Designing a minibinder against a glutaredoxin domain-containing protein

The surface in question belongs to a glutaredoxin domain-containing protein from Wallemia ichthyophaga. A helical minibinder of 63 residues covers the target's first helix, a neighboring strand and the acidic stretch that follows it. All structures and binding effects here are computed, not measured.

Target sequence: MSEAESFIDSMLSHHLIAVVVYSSIPACQAVLDNISLLQIRSKDLVILDLDEFDGEEATELRQYLYKITHRYDMPFVFFRGTDIPSVYGVDKGDFYFSELQQQLYRNGRQ

Starting binder: DREDEEFRRAVDRFWDLALENDDDEVVEEAYESLAPLLSDAVARRLRRYVRAMRRAIERAEAQ

Here is the predicted structure of the unmutated complex.
């Protein structure tokens, strides 16, 4: 098990919501801005910014993310360790806000 | 591999420390308390991930 795989697996298992971004990509920032409105507890949310890694390290992380999700498009948003894939042609900020709001509501009612 | 095993245990321990409190406890403080217990190689590898993480909710709302 590689370093990248070990870290990602642990991160996903310890957080209700995990978001993987490149902070330099506007779509990622839009998603982060919208997620902040859900007032998720600090211990329930982690954000991993791939812009803080060099290109080789970021590539290794993305390759593992592709292995588990079958996609490369940013950002990745996981709920309870499961990828929420985006829909082509939809504003990603709006999409992930709605999806996470729905998931939080469903799990709150059950 | 011994270093890979140490890294896996270090990551799990790091999250235990970082998630002890429900506030904006500095992720960096969890790293600083753990790092002296790790080999230099593992501590450096973990540090790169710690630098890349953030807990966004309170920072986004405060802005």
């Amino acid at each position: 098990m590689s370093e990248a795989e070990s870290f990602i697996d642990s991160m996903l298992s310890h957080h209700l919501i995990a978001v993987v971004v490149y902070s330099s990509i506007p779509a990622c920032q839009a998603v982060l801005d919208n997620i902040s409105l859900l007032q998720i507890r600090s211990k329930d949310l982690v954000i991993l910014d791939l812009d803080e890694f060099d290109g080789e390290e970021a590539t290794e992380l993305r390759q593992y993310l592709y292995k588990i999700t079958h996609r490369y498009d940013m950002p990745f948003v996981f709920f309870r360790g499961t990828d929420i894939p985006s829909v082509y042609g939809v504003d990603k900020g709006d999409f992930y806000f709605s999806e996470l709001q729905q998931q939080l509501y469903r799990n709150g009612r059950q | 591999d011994r270093e890979d095993e140490e890294f896996r245990r270090a990551v799990d321990r790091f999250w235990d420390l970082a998630l002890e409190n429900d506030d904006d406890e500095v992720v960096e403080e969890a790293y600083e308390s753990l790092a002296p217990l790790l080999s230099d190689a593992v501590a450096r590898r973990l540090r790169r991930y710690v630098r890349a993480m953030r807990r966004a909710i309170e920072r986004a709302e405060a802005q």

Each trial makes several changes to the incumbent, the best design so far, and is compared with it. Changes always refer to the binder.

Would R45L+R48Q help or hurt the interaction with the target? Hurt, and badly, the prediction says. In the binder's third helix, R45 forms a salt bridge with target E3, and R48 another with target E57. Leucine and glutamine carry no charge, and the variant has no reliable placement. Losing both attractions to this acidic patch may be the cause.

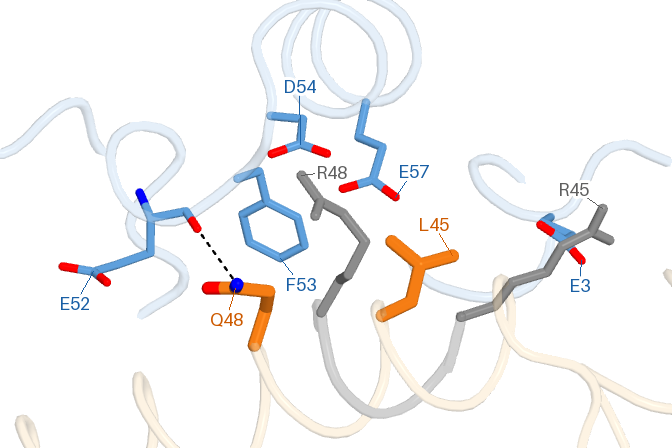
R45L and R48Q beside target E3, F53 and E57, with old side chains gray, new ones orange and target residues blue. The close-ups each come from a single predicted structure, whose polar contacts are dashed; the text counts only contacts that most of the models share.

Is F7M+L19M something I'd regret ordering? Probably, as predicted binding falls sharply. In the binder's first helix, F7 rests against target E3 and S6, and L19 against target H14 and K43. With methionine at both positions, no dependable pose emerges. A flexible chain may be a poor substitute for a rigid ring, though either change could be responsible.

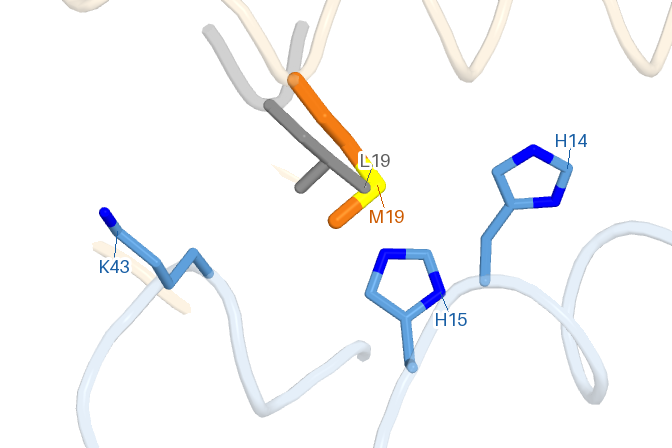
L19M with target H14, H15 and K43.

In short, what is the expected effect of Y49A+E61G on binding? It is expected to diminish greatly. Binder Y49, in the third helix, hydrogen bonds to target E3 and lies against target F7, F53 and L61, while binder E61 makes no lasting contact. The variant cannot be placed with confidence. Stripping the ring from that hydrophobic cluster is the likelier cause, although glycine can also loosen a helix.

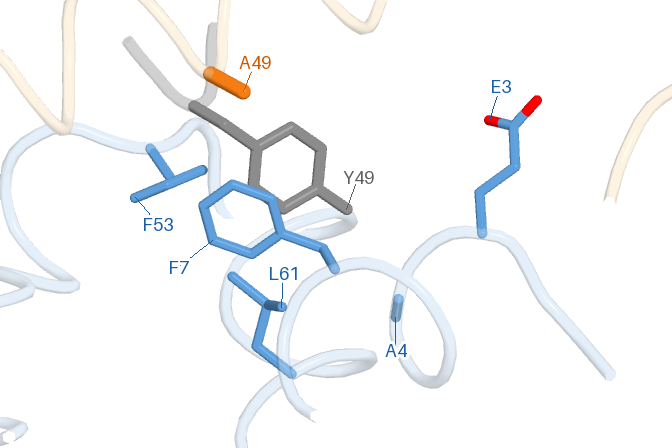
Y49A with target E3, A4, F7, F53 and L61.

Frankly, is L19N+R45N bad news for binding? No, good news: predicted binding rises. Binder N19 keeps the leucine's contact with target K43 but leaves H14, and binder N45 trades the salt bridge to target E3 for a hydrogen bond. Binder Y49 moves its own hydrogen bond from target E3 to the backbone of A4. Small polar side chains may suit these polar neighbors, though the credit cannot be divided. This variant becomes the incumbent.

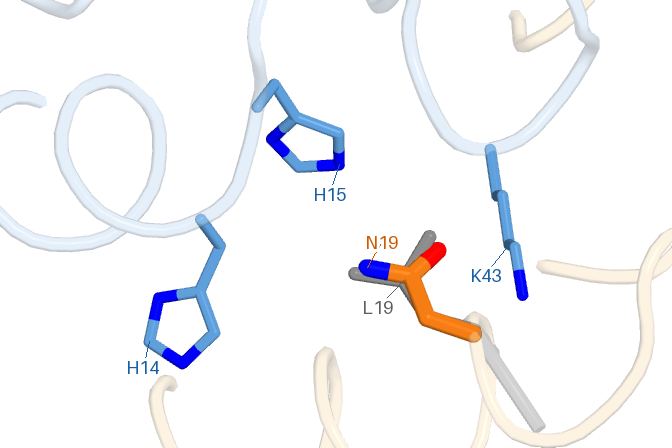
L19N with target H14, H15 and K43.

Will D12Q+D24S let the binder engage the target more strongly? No, much less strongly, by prediction. Binder D12, in the first helix, hydrogen bonds to target S10 and touches H14, whereas Q12 only grazes H14. In the binder's second helix, D24 hydrogen bonds to target S42, and S24 holds nothing steadily. The pose shifts, perhaps because two polar tethers go at once.

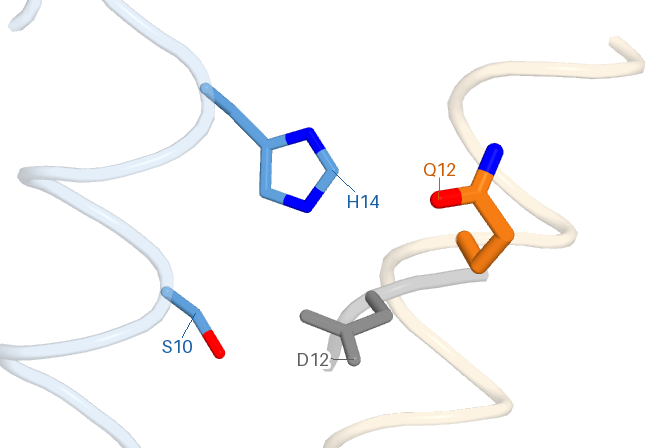
D12Q with target S10 and H14.

Does F7Y+Y49L+A52S+R54A raise binding? It doesn't; it lowers the predicted strength a great deal, leaving no trustworthy pose. Binder F7 gains a hydroxyl, and Y49 loses the ring that meets target F7 and F53. Binder A52 and R54 hydrogen bond to target D49 and I47 through the backbone, which serine and alanine could also do, so suspicion leans toward the aromatic changes.

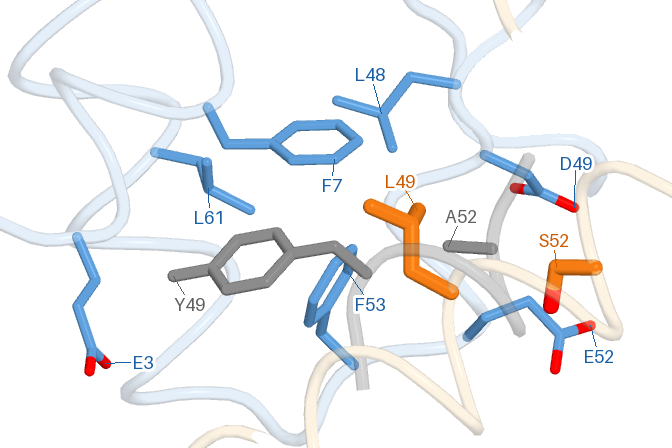
Y49L and A52S, laid onto the earlier design's pose, with target F7, D49, F53 and L61.

Would Y49E+R55M help or hurt the interaction? The forecast is that it hurts severely, and no convincing complex forms. Glutamate at binder position 49 would put a negative charge among target F7, F53 and L61, close to acidic E3, which is plausibly costly. Methionine also removes the polar tip of binder R55, a residue that hydrogen bonds to the backbone of target S42.

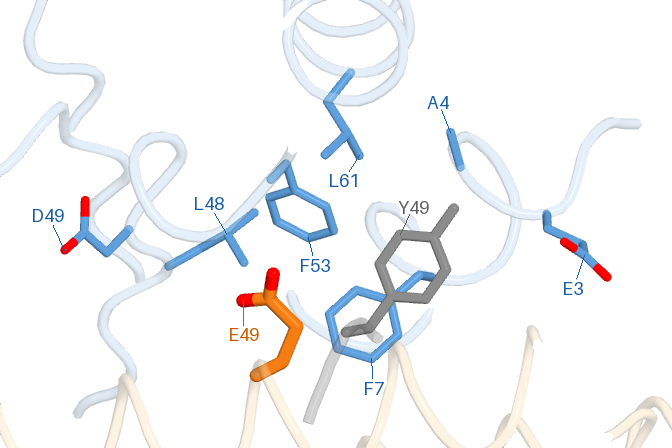
Y49E, laid onto the earlier design's pose, with target E3, F7, F53 and L61.

Would I regret ordering F7P+D22G+D24T+A60V? Very likely: modelled binding is far worse, and the binder finds no settled position. Proline removes the ring of binder F7 and tends to break helices. The binder's loop residue D22, which touches target K43, loses its side chain, and D24 loses the carboxylate facing target S42. Binder A60 has no steady contact to lose. Damage to the fold and to the interface are both plausible.

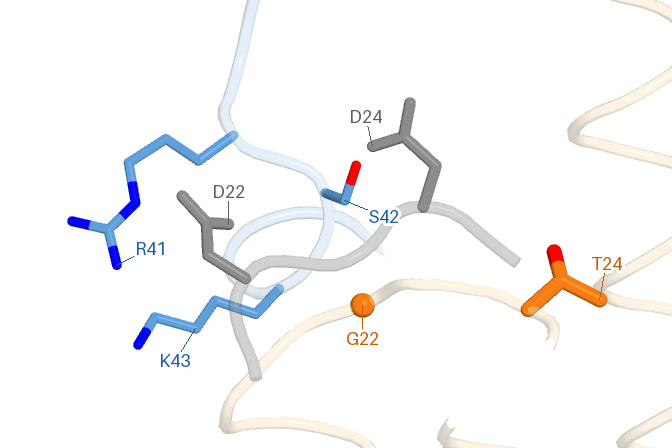
D22G and D24T, laid onto the earlier design's pose, with target R41, S42 and K43.

Briefly, what should W15L+I57L do to binding? It is expected to weaken it considerably. Binder W15, in the first helix, spreads across target S10, M11, H14, H15 and V46, while leucine reaches only H14. Binder I57, in the third helix, nestles among target L32, I35, S36, L45 and I47, but L57 just brushes S42. The binder adopts a different pose, suggesting that these shapes matter beyond being hydrophobic.

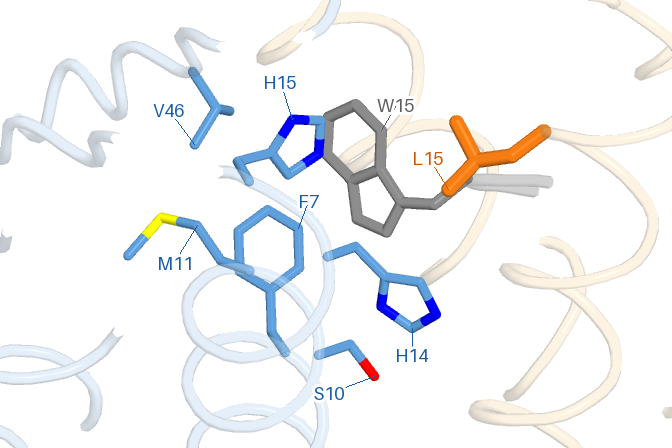
W15L with target S10, M11, H14, H15 and V46.

Honestly, is V42K+E61R bad news for binding? No, predicted binding improves. Neither old residue, both in the binder's third helix, holds the target steadily. Now K42 forms a salt bridge with target E3, and R61 lightly touches target S42. The pose shifts, bringing binder W15 onto target F7 and giving binder D16 a hydrogen bond to target H14, although some other contacts are lost. Added positive charge probably suits this acidic target. Both changes pass into the new incumbent.

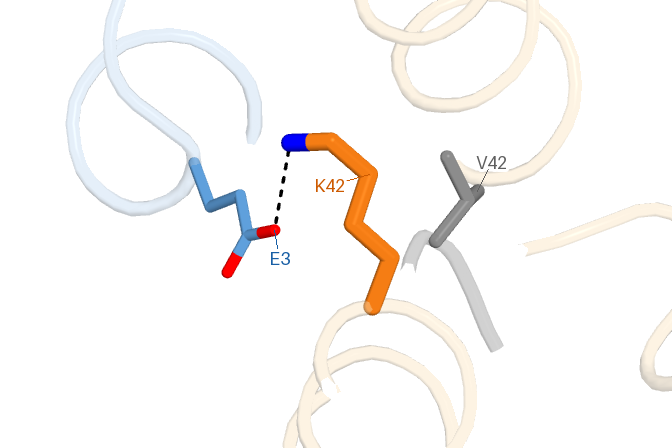
V42K with target E3, the old binder laid onto the new pose.

Will R48Q+A52S make the binder engage more strongly? No, about as strongly, according to the prediction. Binder Q48 gives up the salt bridge to target E57 and only skims E57 and F53, while binder S52 sits against target F53 as the alanine does. That bridge seems dispensable here, with K42 present. The incumbent stays.

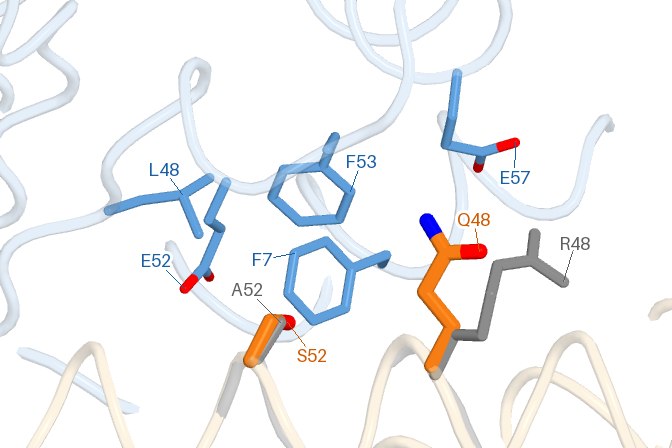
R48Q and A52S with target E52, F53 and E57.

Can R8E+Y49E+R55Y+Q63L raise binding? No, computed binding drops steeply, and the pose is a different one. Binder E8 loses the arginine's contacts with target S6, D9 and S10. Binder E49 leaves target F53 and hydrogen bonds to target S10, H14 and H15. Binder Y55 swaps a salt bridge with target E52 for a hydrogen bond to D49, and the terminal L63 keeps target S36 but loses L45 and I47. The new hydrogen bonds apparently fail to repay the loss of the old arrangement.

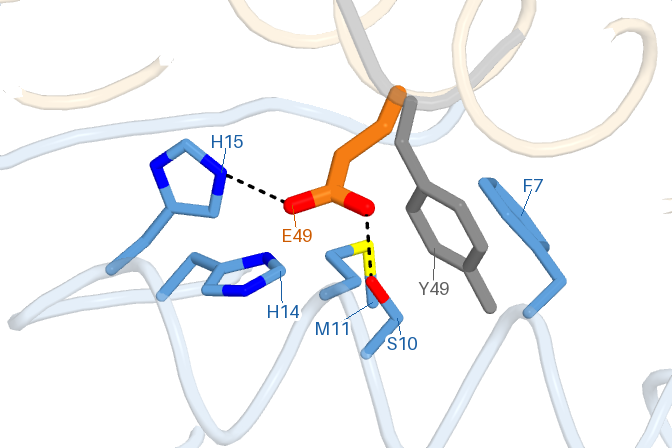
Y49E with target F7, S10, H14 and H15, the old binder laid onto the new pose.

Would F7K+V11I+N45R+Q63L help or hurt? It is predicted to hurt heavily, with no credible placement. Lysine replaces the binder's ring beside target E3 and S6, and isoleucine adds bulk where binder V11 meets target F7. Arginine replaces the N45 that hydrogen bonds to target E3, and leucine replaces the Q63 lying along the target's strand. No single cause stands out, but every variant lacking binder F7 has lost its pose.

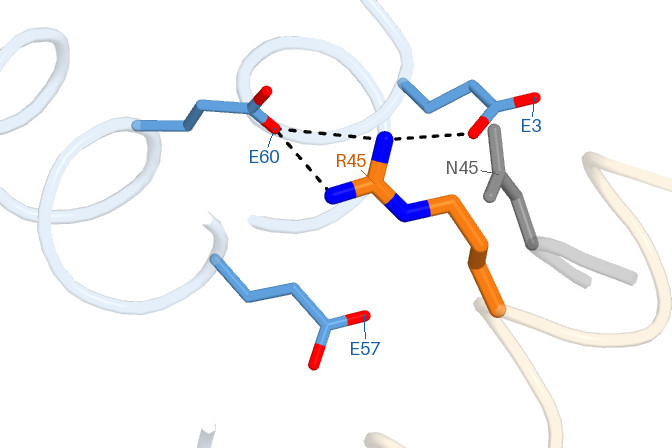
N45R with target E3, E57 and E60.

Is W15F+D16E+L17E+A60R an order I'd regret? Probably; expected binding gets worse. Binder F15 keeps most of the tryptophan's contacts but misses target V46, and binder E16 loses the aspartate's hydrogen bond to target H14. Position 17 stays off the interface. Where binder A60 touches target L45, V46 and I47, arginine touches only I47, and binder A56 loses its backbone hydrogen bond to that residue. The bulkier side chain may be pushing the helix off the strand.

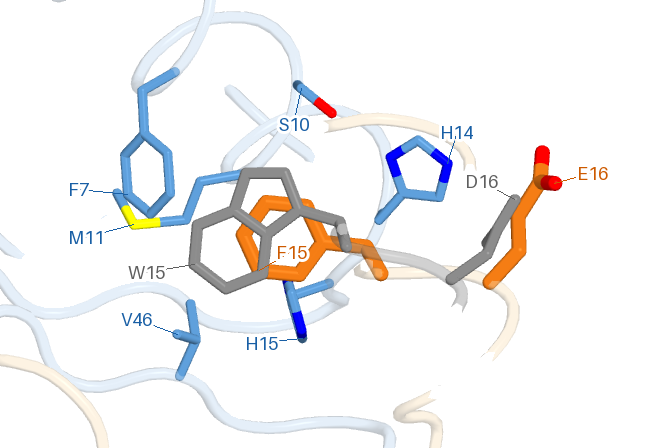
W15F and D16E with target F7, M11, H14, H15 and V46.

What is the expected effect of E6L+N45R+I57V+A60G? It is expected to enhance binding. Binder R45 still touches target E3 and now forms salt bridges with target E57 and E60, the likeliest source of the gain, though no variant isolates it. Binder W15 and Y49 gain hydrogen bonds to the target's backbone. Binder L6 stays clear of the target, V57 grazes target H15 and V46, and G60 sits more lightly on the strand than alanine. All four changes enter the incumbent.

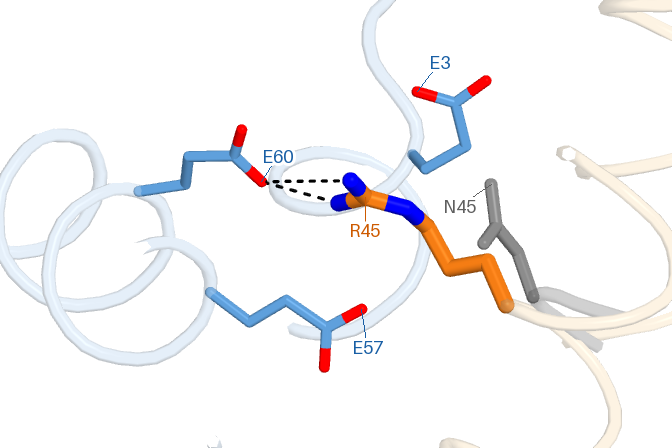
N45R with target E3, E57 and E60.

Candidly, is D12G+D16H+K42R+R59L bad news for binding? No, it's neutral news: predicted binding hardly moves. Binder G12 and H16 lose the hydrogen bonds to target S10 and H14. Binder L59 keeps target I47 but forfeits a salt bridge with target E52, while binder R42 preserves the one with target E3. The contacts do not explain why these losses cost so little. The incumbent stands.

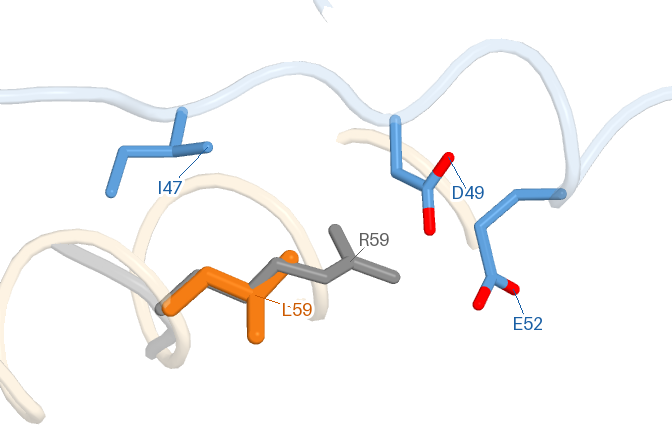
R59L with target I47, D49 and E52.

The best design overall carries E6L+L19N+V42K+I57V+A60G+E61R, with position 45 back at its original arginine. Its interface is modelled with confidence, and its predicted binding is far better than that of the start.

Final binder: DREDELFRRAVDRFWDLANENDDDEVVEEAYESLAPLLSDAKARRLRRYVRAMRRAVERGRAQ

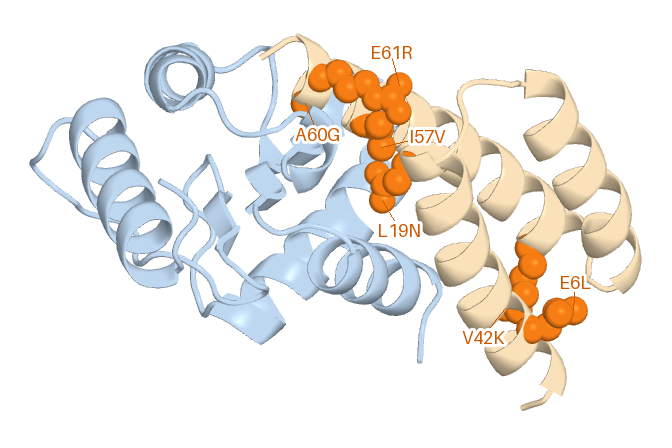
The final complex, with the target pale blue, the binder pale orange and side chains that differ from the start as orange spheres.

What does this target want from a binder? The predictions favor three aromatic residues: binder W15 across target F7, M11, H14, H15 and V46, binder Y49 against target F7 and F53, and binder F7 beside target E3. Every variant replacing one fares worse, though always in company with other changes.

Around them, the predictions favor positive charge facing the target's glutamates: lysine or arginine at binder position 42 for target E3, and arginine at 45 for target E57 and E60. Asparagine suits binder position 19, near target H15, and a small residue at 60 appears to let the helix lie along the target's strand. Binder positions 12, 16, 48 and 59 tolerate some substitutions.

The things to avoid, on these predictions, are shrinking or charging the aromatic positions, putting proline in the first helix, crowding the strand, and removing both arginines at 45 and 48 with nothing to replace their hold.